Side-chain replacements in a minibinder against a Variovorax protein

The target was a gamma-glutamylcyclotransferase family protein from Variovorax, possibly a single domain of it. Its site centred on a helix rich in alanine and leucine, bordered by aspartates and arginines.

Target sequence: MPHLVFVFGTLKEGYPNFATNRGRRIPGDFVTRERYPLYLMGERFSPWLVFLPGEGERIVGQLFEVDDAALAAMDLLERVSEADGYRRVPIGVEDVGEASGPPRIVHAYVKPPEQFDGAQARLGPLTEYTMAHAGLYRSRSATP

The starting design was a 65-residue minibinder with three helices: SSEIIDYYMRRLQELADNNPEVFEEAKRAIAPEVDELSDDPEERLEQLAGRFLAKGLELLKERRQ

Backbone model:
């Protein structure tokens, strides 16, 4: 049975890490039903969605259908079993173009609040990670 | 995406379908290696999928012994 994954940062279609996303995009844009803080964090300007429901903004992103292999690859790349990695949690999202109906419950990769250090927040809170933000993003091996 | 990545991902899905416990064990076993992978996204996925599949096949052989 396929999984649904909401992506809000570098895994979005057209964004720096999309090559690692082996999902099929569900057409349109999606927004979280609940508010969450989204910040660009640290020296790499990494986009963090912090699991503090009710704080920040409703976040615009994309939805992907993934099989077990694609989901496992995402889990590994987001380092979900590591102390400083992301956590995969269920969240509610809705299609931006269709405001009515129940939210879809989908996977998202979030940072637990105990990892969040506001002193490392370089930009935010945001409603959407954009190409301007992606221009700030630094991969570990990037050589400017 | 490269044809090699597509091949690895299909084989991993077959492993998940046919031997889910081995699939999960292989996933756990390769998790510490992720920090060793390329920072280039396409190369990183190719390396990850290749190592994941290789580990899964190794574990299948061990279970048959």
């Amino acid at each position: 049975m396929p999984h649904l994954v909401f992506v809000f940062g570098t895994l979005k279609e057209g964004y720096p890490n999309f090559a690692t996303n082996r999902g099929r995009r569900i057409p349109g844009d999606f927004v979280t039903r609940e508010r969450y803080p989204l910040y660009l964090m640290g020296e790499r300007f990494s986009p963090w969605l912090v699991f503090l429901p009710g704080e920040g903004e409703r976040i615009v992103g994309q939805l992907f259908e993934v099989d077990d292999a694609a989901l496992a690859a995402m889990d590994l790349l987001e380092r979900v079993s590591e102390a400083d990695g992301y956590r995969r949690v269920p969240i509610g999202v809705e299609d931006v173009g269709e405001a009515s109906g129940p939210p879809r419950i989908v996977h998202a990769y979030v940072k637990p609040p105990e990892q969040f250090d506001g002193a490392q927040a370089r930009l935010g809170p945001l409603t959407e990670y954009t190409m301007a933000h992606a221009g700030l993003y630094r991969s570990r091996s990037a050589t400017p | 995406s490269s044809e090699i990545i597509d091949y690895y991902m299909r084989r991993l899905q077959e492993l998940a379908d046919n031997n889910p416990e081995v699939f999960e064990e292989a996933k756990r076993a390769i998790a510490p290696e992720v920090d060793e992978l390329s920072d280039d996204p396409e190369e990183r996925l190719e390396q990850l999928a290749g190592r994941f599949l290789a580990k899964g096949l190794e574990l299948l052989k061990e279970r048959r012994q």

On the target, the central helix ran from Asp68 to Leu77, with Thr20, Arg22, Arg79, Arg140 and Ser141 around it. Structures and outcomes alike were computed, with each change judged from a predicted interface rather than measured. Every replacement was made in the binder, and each variant was built on and compared with the best design so far, called the current lead.

K27A, in the second helix, sent computed binding down. Lys27 had lain against the target's Ala72, Asp75 and Leu76 and formed a salt bridge with Asp75, despite the like charge of Arg88 nearby. The variant could not be placed reliably, probably because alanine offered neither the reach nor the charge.

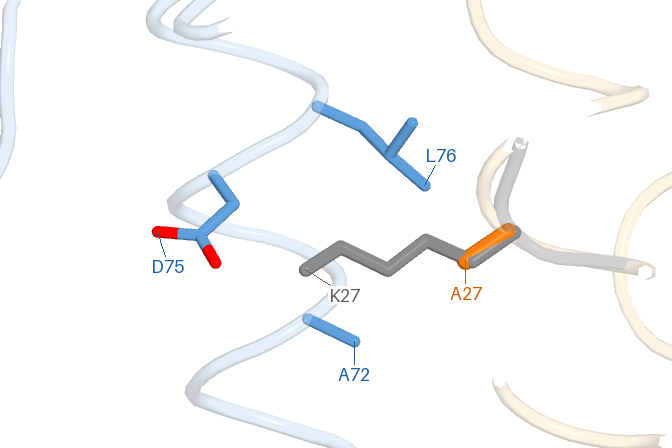
K27A laid onto the earlier pose, with the old side chain in gray, the new one in orange and the target's Ala72, Asp75 and Leu76 in blue. Each close-up shows one of several predicted models, with close polar atoms joined by dashes; some don't hold up in repeat predictions, and the text doesn't count them.

With Q13K/F23R, computed binding fell. Gln13, in the first helix, had hydrogen bonded to the target's Asp68 and to the backbone of Asp68 and Ala69. Phe23, in the second, had covered Asp68, Ala69 and Ala72. No dependable pose emerged. Positive charges might seem to suit the aspartates here, but arginine is a poor cover for alanines, and either replacement could have been responsible.

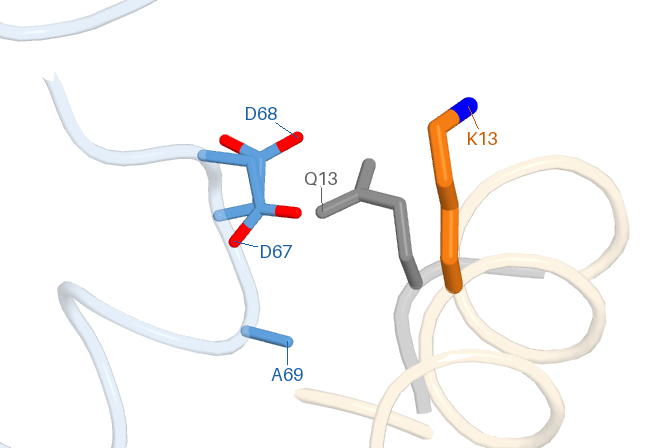
Q13K overlaid on the earlier pose beside the target's Asp67, Asp68 and Ala69.

R44I, in the third helix, brought computed binding sharply down. Arg44 had rested against the target's Leu77, and the variant's position was uncertain. Isoleucine is more hydrophobic but also shorter and branched, so it may have been unable to copy the contact made by arginine's long, flexible stem.

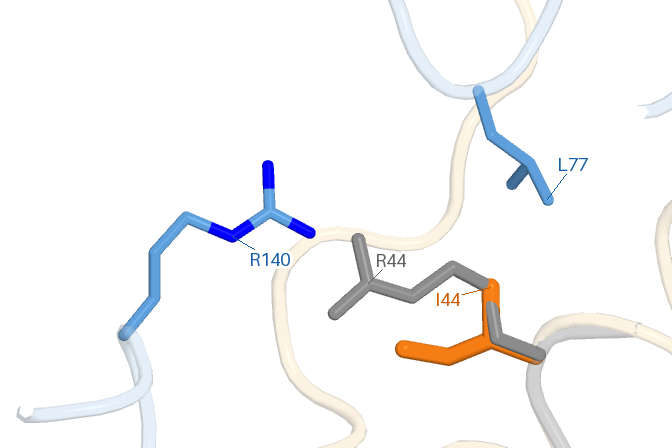
R44I overlaid on the earlier pose near the target's Leu77 and Arg140.

Computed binding went up with D35E, at the end of the second helix. Asp35 had formed salt bridges with the target's Arg79 and Arg140. The longer Glu35 kept only the link to Arg79, and the binder's Asp39 lost its hydrogen bond to the backbone of the target's Ser141. These losses did not explain the gain. The variant became the current lead.

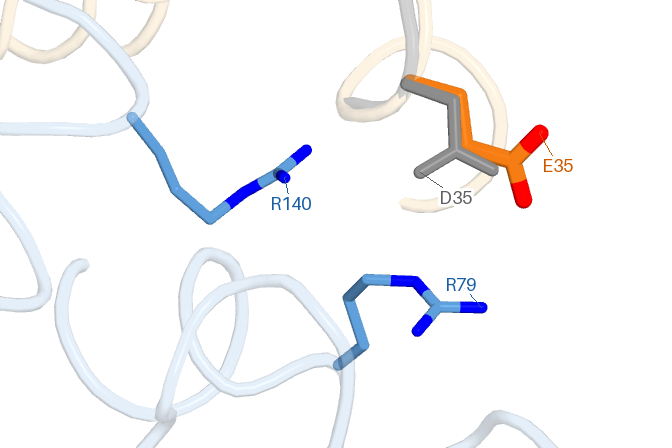
D35E with the target's Arg79 and Arg140.

Q13E/L45I lowered computed binding greatly. The first replacement put an acid in place of the amide beside the target's Asp67 and Asp68. The second altered the branching of a third-helix leucine that had touched the target's Thr20 and Arg22. With no reliable pose, charge repulsion and poorer fit both remained possible causes.

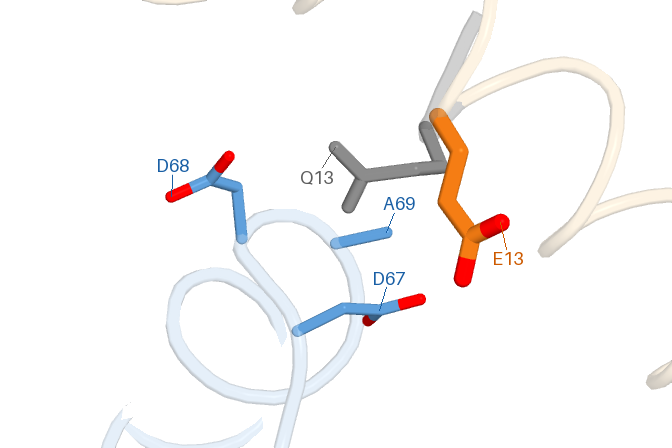
Q13E overlaid on the earlier pose with the target's Asp67, Asp68 and Ala69.

Under S2Q/L45I, computed binding dropped steeply. Ser2, at the start of the first helix, had only grazed the target's Arg22, while Leu45 met it more fully. Both replacements thus lay near the same arginine, but the predicted arrangement was too uncertain to separate their effects.

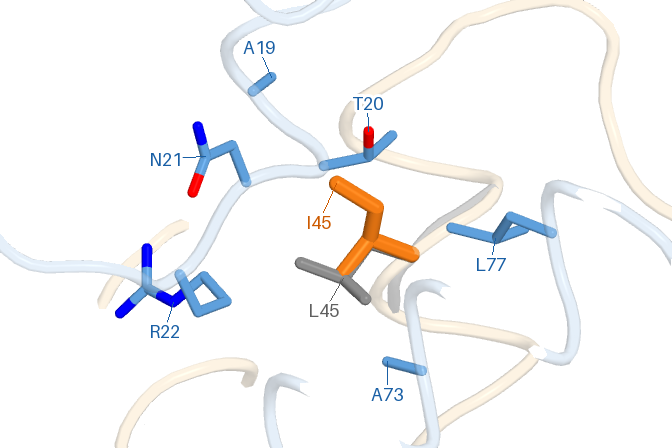
L45I overlaid on the earlier pose among target residues including Thr20, Arg22, Ala73 and Leu77.

S2Q/Q13E took computed binding far down and left the binder without a settled position. It changed both the light touch on the target's Arg22 and the hydrogen bonding around Asp68, so neither site could be singled out.

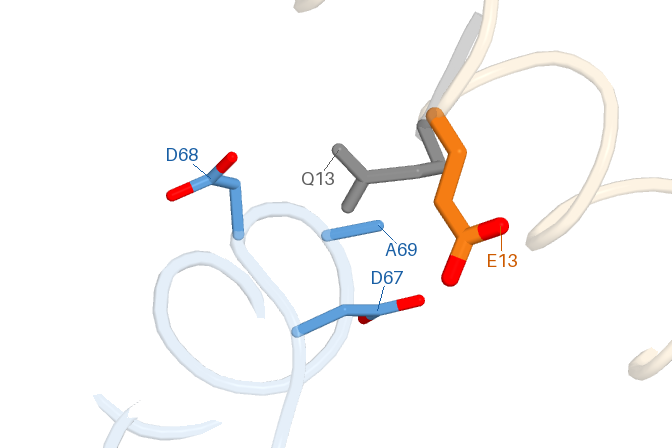
Q13E superimposed on the earlier pose next to the target's Asp67, Asp68 and Ala69.

On its own, S2Q produced a large fall in computed binding, with no trustworthy pose. The faint contact between Ser2 and the target's Arg22 hardly accounted for this, although serine can help start a helix in a way glutamine seldom does. S2Q could therefore have been enough to spoil both pairs that contained it.

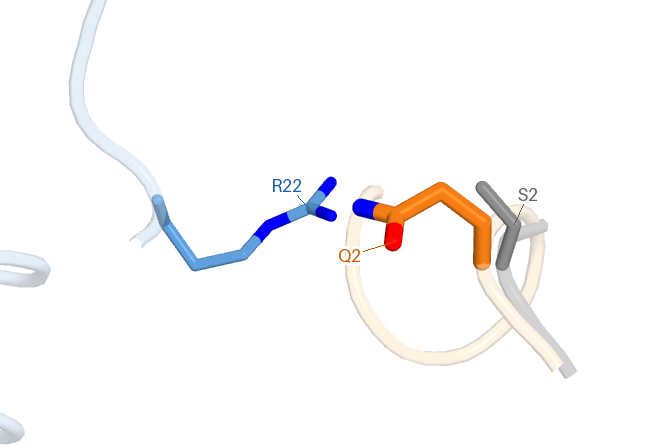
S2Q overlaid on the earlier pose near the target's Arg22.

Computed binding went down heavily with L12F/L45H. Leu12, in the first helix, had just brushed the target's Ala69, and Leu45 had lain against Thr20 and Arg22. The variant had no secure placement. Rigid rings may have fitted poorly where the leucines sat, though neither replacement was tested separately.

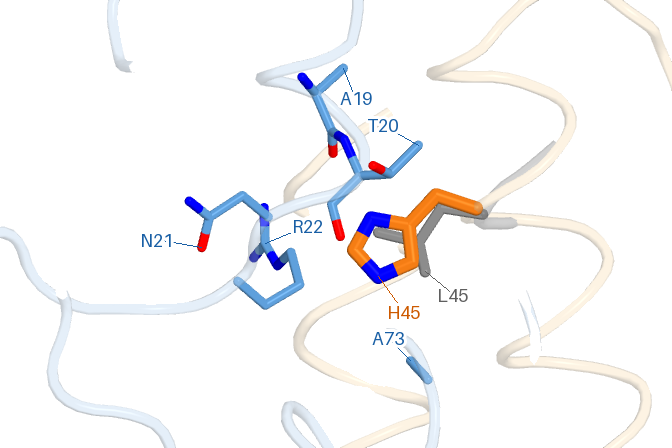
L45H overlaid on the earlier pose among target residues including Thr20, Arg22 and Ala73.

Q13E alone cut computed binding sharply, and the pose became unreliable. Glutamine can donate a hydrogen bond to the target's Asp68, whereas charged glutamate cannot and would be expected to repel it. That was a plausible cost in this background, and it meant that the earlier Q13E/L45I result said little about Ile45.

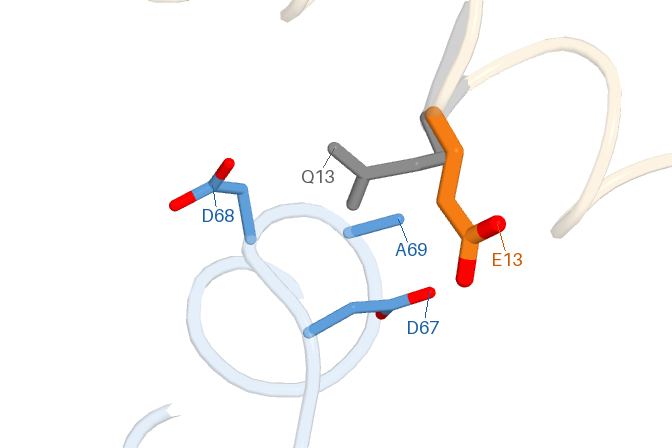
Q13E laid onto the earlier pose by the target's Asp67, Asp68 and Ala69.

For A31R/F52L, computed binding was far lower. Ala31, in the second helix, had lightly touched the target's Leu76 and Ser81, and Phe52, in the third, had covered Ala72 and Leu76. No convincing pose was found. Crowding by arginine or loss of the broad aromatic surface could each have disturbed the fit around Leu76.

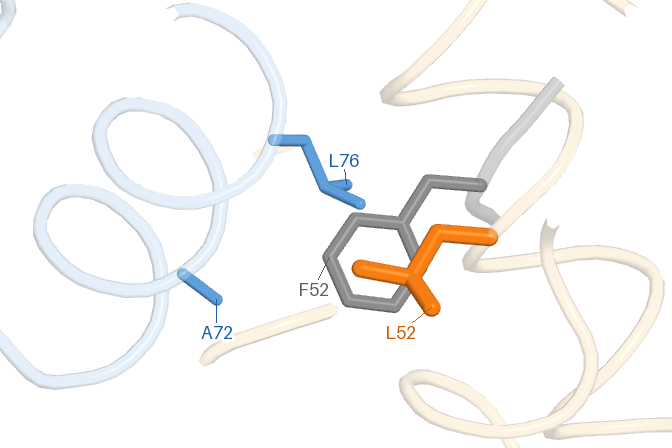
F52L with the target's Ala72 and Leu76.

Q13E/N19H sent computed binding sharply up. Glu13 kept the contact with the target's Asp67 and the hydrogen bonds to the backbone of Asp68 and Ala69, but lost the bond to the Asp68 side chain and sat close to both negative charges. Position 19, in a binder loop, had no lasting target contact as either asparagine or histidine.

The contacts did not explain the gain. Since Q13E alone had done badly, His19 evidently changed how it was tolerated, perhaps through the loop's shape. N19H was never tested alone, so whether Glu13 contributed was unknown. The pair was carried forward in the current lead.

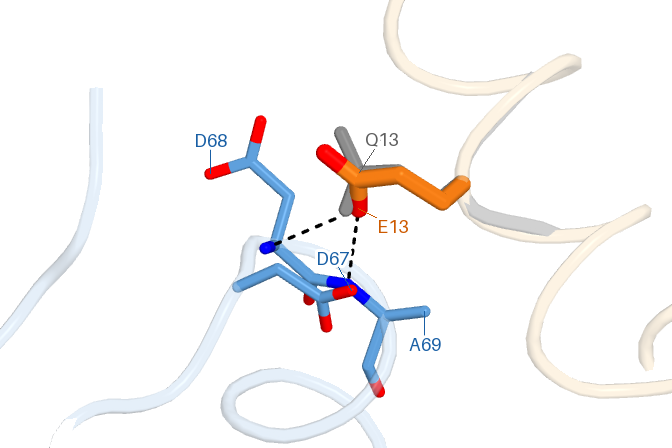
Q13E with the target's Asp67, Asp68 and Ala69.

L12Q drove computed binding far down, leaving no dependable pose. Leu12 had scarcely reached the target's Ala69, so lost contact seemed an insufficient reason. The leucine may instead have supported the binder's own fold, a role that polar glutamine would fill poorly.

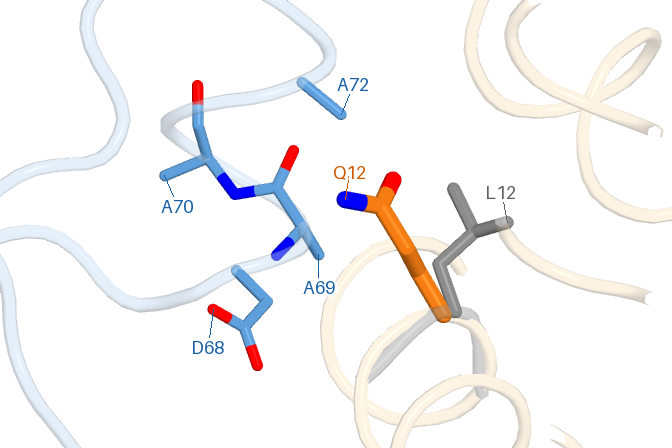
L12Q overlaid on the earlier pose near the target's Asp68, Ala69, Ala70 and Ala72.

A large drop in computed binding followed I5D/V34M. Ile5, in the first helix, had leaned on the target's Arg22, and Val34, in the second, on Leu76 and Leu77. The variant could not be positioned with confidence. Aspartate offered a complementary charge but gave up nonpolar surface, while methionine may have been too long. Their effects were not separated.

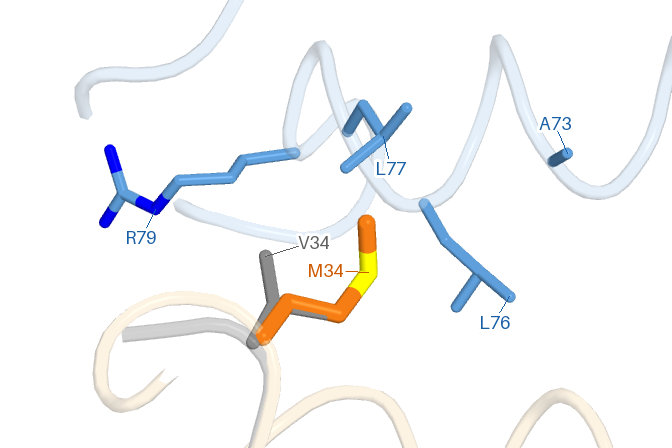
V34M overlaid on the earlier pose with the target's Ala73, Leu76, Leu77 and Arg79.

E13D/I30V shortened two side chains, and computed binding went down. Asp13 retained the hydrogen bonds to the target's backbone at Asp68 and Ala69, but no longer nestled against Asp67, although it remained near that charge. Val30, in the second helix, still met the target's Leu76, as Ile30 had. A looser fit at either site could have caused the decline.

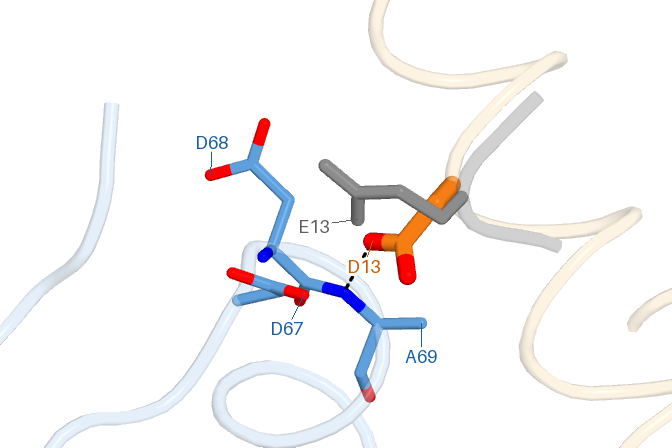
E13D with the target's Asp67, Asp68 and Ala69.

With Y8N, in the first helix, computed binding rose. Neither tyrosine nor asparagine held a steady contact with the target, but elsewhere the binder's Asp39 gained a hydrogen bond to the target's Ser141. The benefit was presumably indirect, perhaps a small shift in how the binder sat. This variant became the current lead.

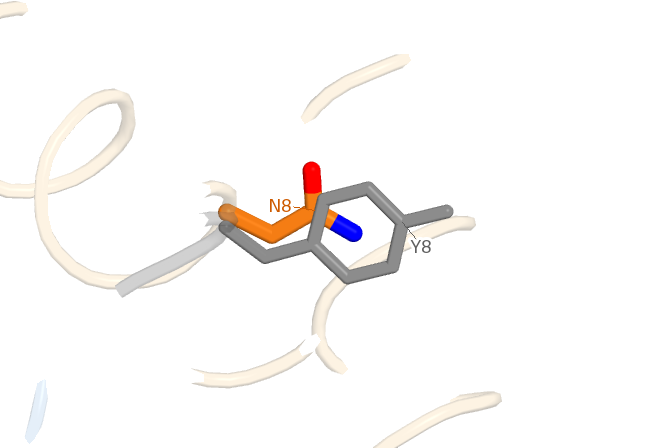
Y8N, with no target residue close enough to be drawn.

M9A pulled computed binding steeply down. Met9, in the first helix, had spanned the target's Arg22, Ala69 and Ala70, linking two parts of the site. The variant had no reliable pose, probably because alanine left that space unfilled.

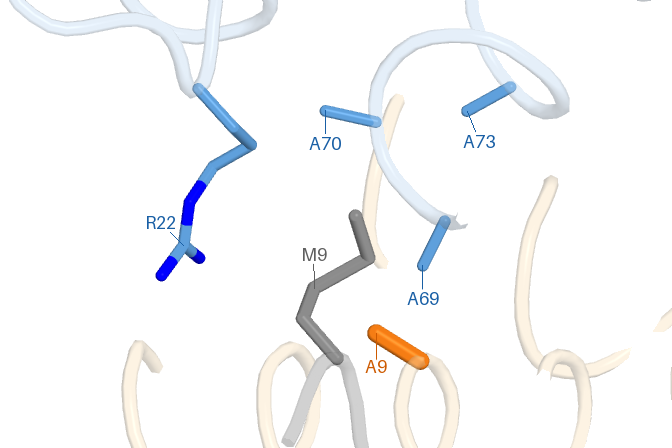
M9A overlaid on the earlier pose with the target's Arg22, Ala69, Ala70 and Ala73.

E35V left computed binding about level. The salt bridge from Glu35 to the target's Arg79 gave way to a glancing contact from valine. The bridge therefore appeared dispensable, perhaps because surface charges are already well satisfied by water. The current lead kept Glu35.

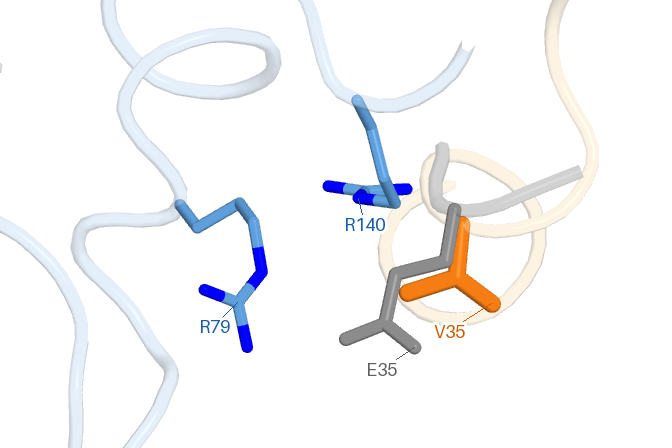
E35V with the target's Arg79 and Arg140.

Computed binding hardly moved with E42S, in the third helix. Glutamate and serine each only skimmed the target's Ala19, suggesting that neither length nor charge mattered much at this edge. The current lead was unchanged.

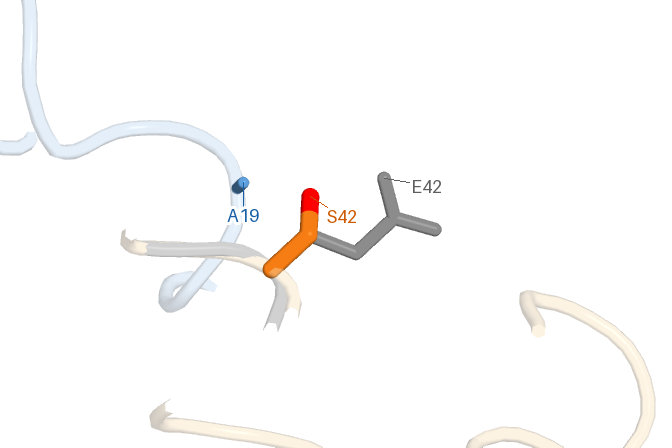
E42S with the target's Ala19.

The best design overall carried Y8N/Q13E/N19H/D35E, with a confidently predicted interface and computed binding far above that of the start: SSEIIDYNMRRLEELADNHPEVFEEAKRAIAPEVEELSDDPEERLEQLAGRFLAKGLELLKERRQ

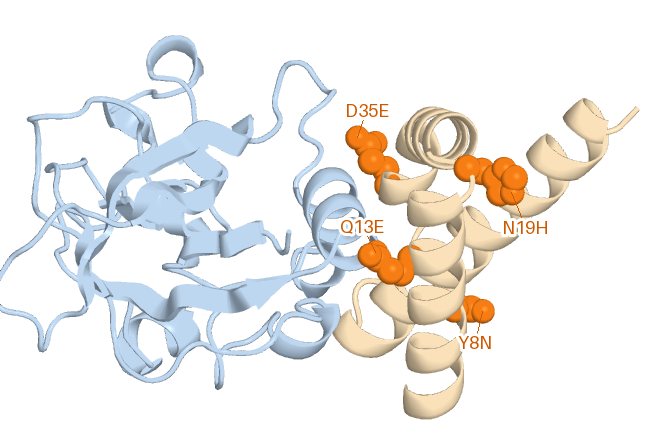
The whole final complex, with the target in pale blue, the binder in pale orange and the side chains that differ from the start as orange spheres.

The predictions favored a binder that covered the target's alanine and leucine helix with nonpolar side chains, supplied by Met9, Phe23, Ile30, Val34, Leu48 and Phe52. Single replacements supported a long side chain at binder position 9, a lysine at 27 to reach the target's Asp75, and an arginine at 44 beside the target's Leu77. The binder's Ile5, Asp6 and Leu45 met the target's Arg22, and its Asp39 hydrogen bonded to the target's Ser141, though none of these was tested alone.

Away from that core, the predictions favored keeping Ser2 and Leu12 in the binder, choosing Asn8 over tyrosine, and using Glu13 only together with His19. Position 35 did better with glutamate than aspartate and accepted valine, while position 42 accepted glutamate or serine. The changes to avoid were trimming Met9 or Lys27 to alanine, putting isoleucine at 44 or glutamine at 2 or 12, and placing an acid at 13, beside the target's aspartates, without the accompanying loop replacement.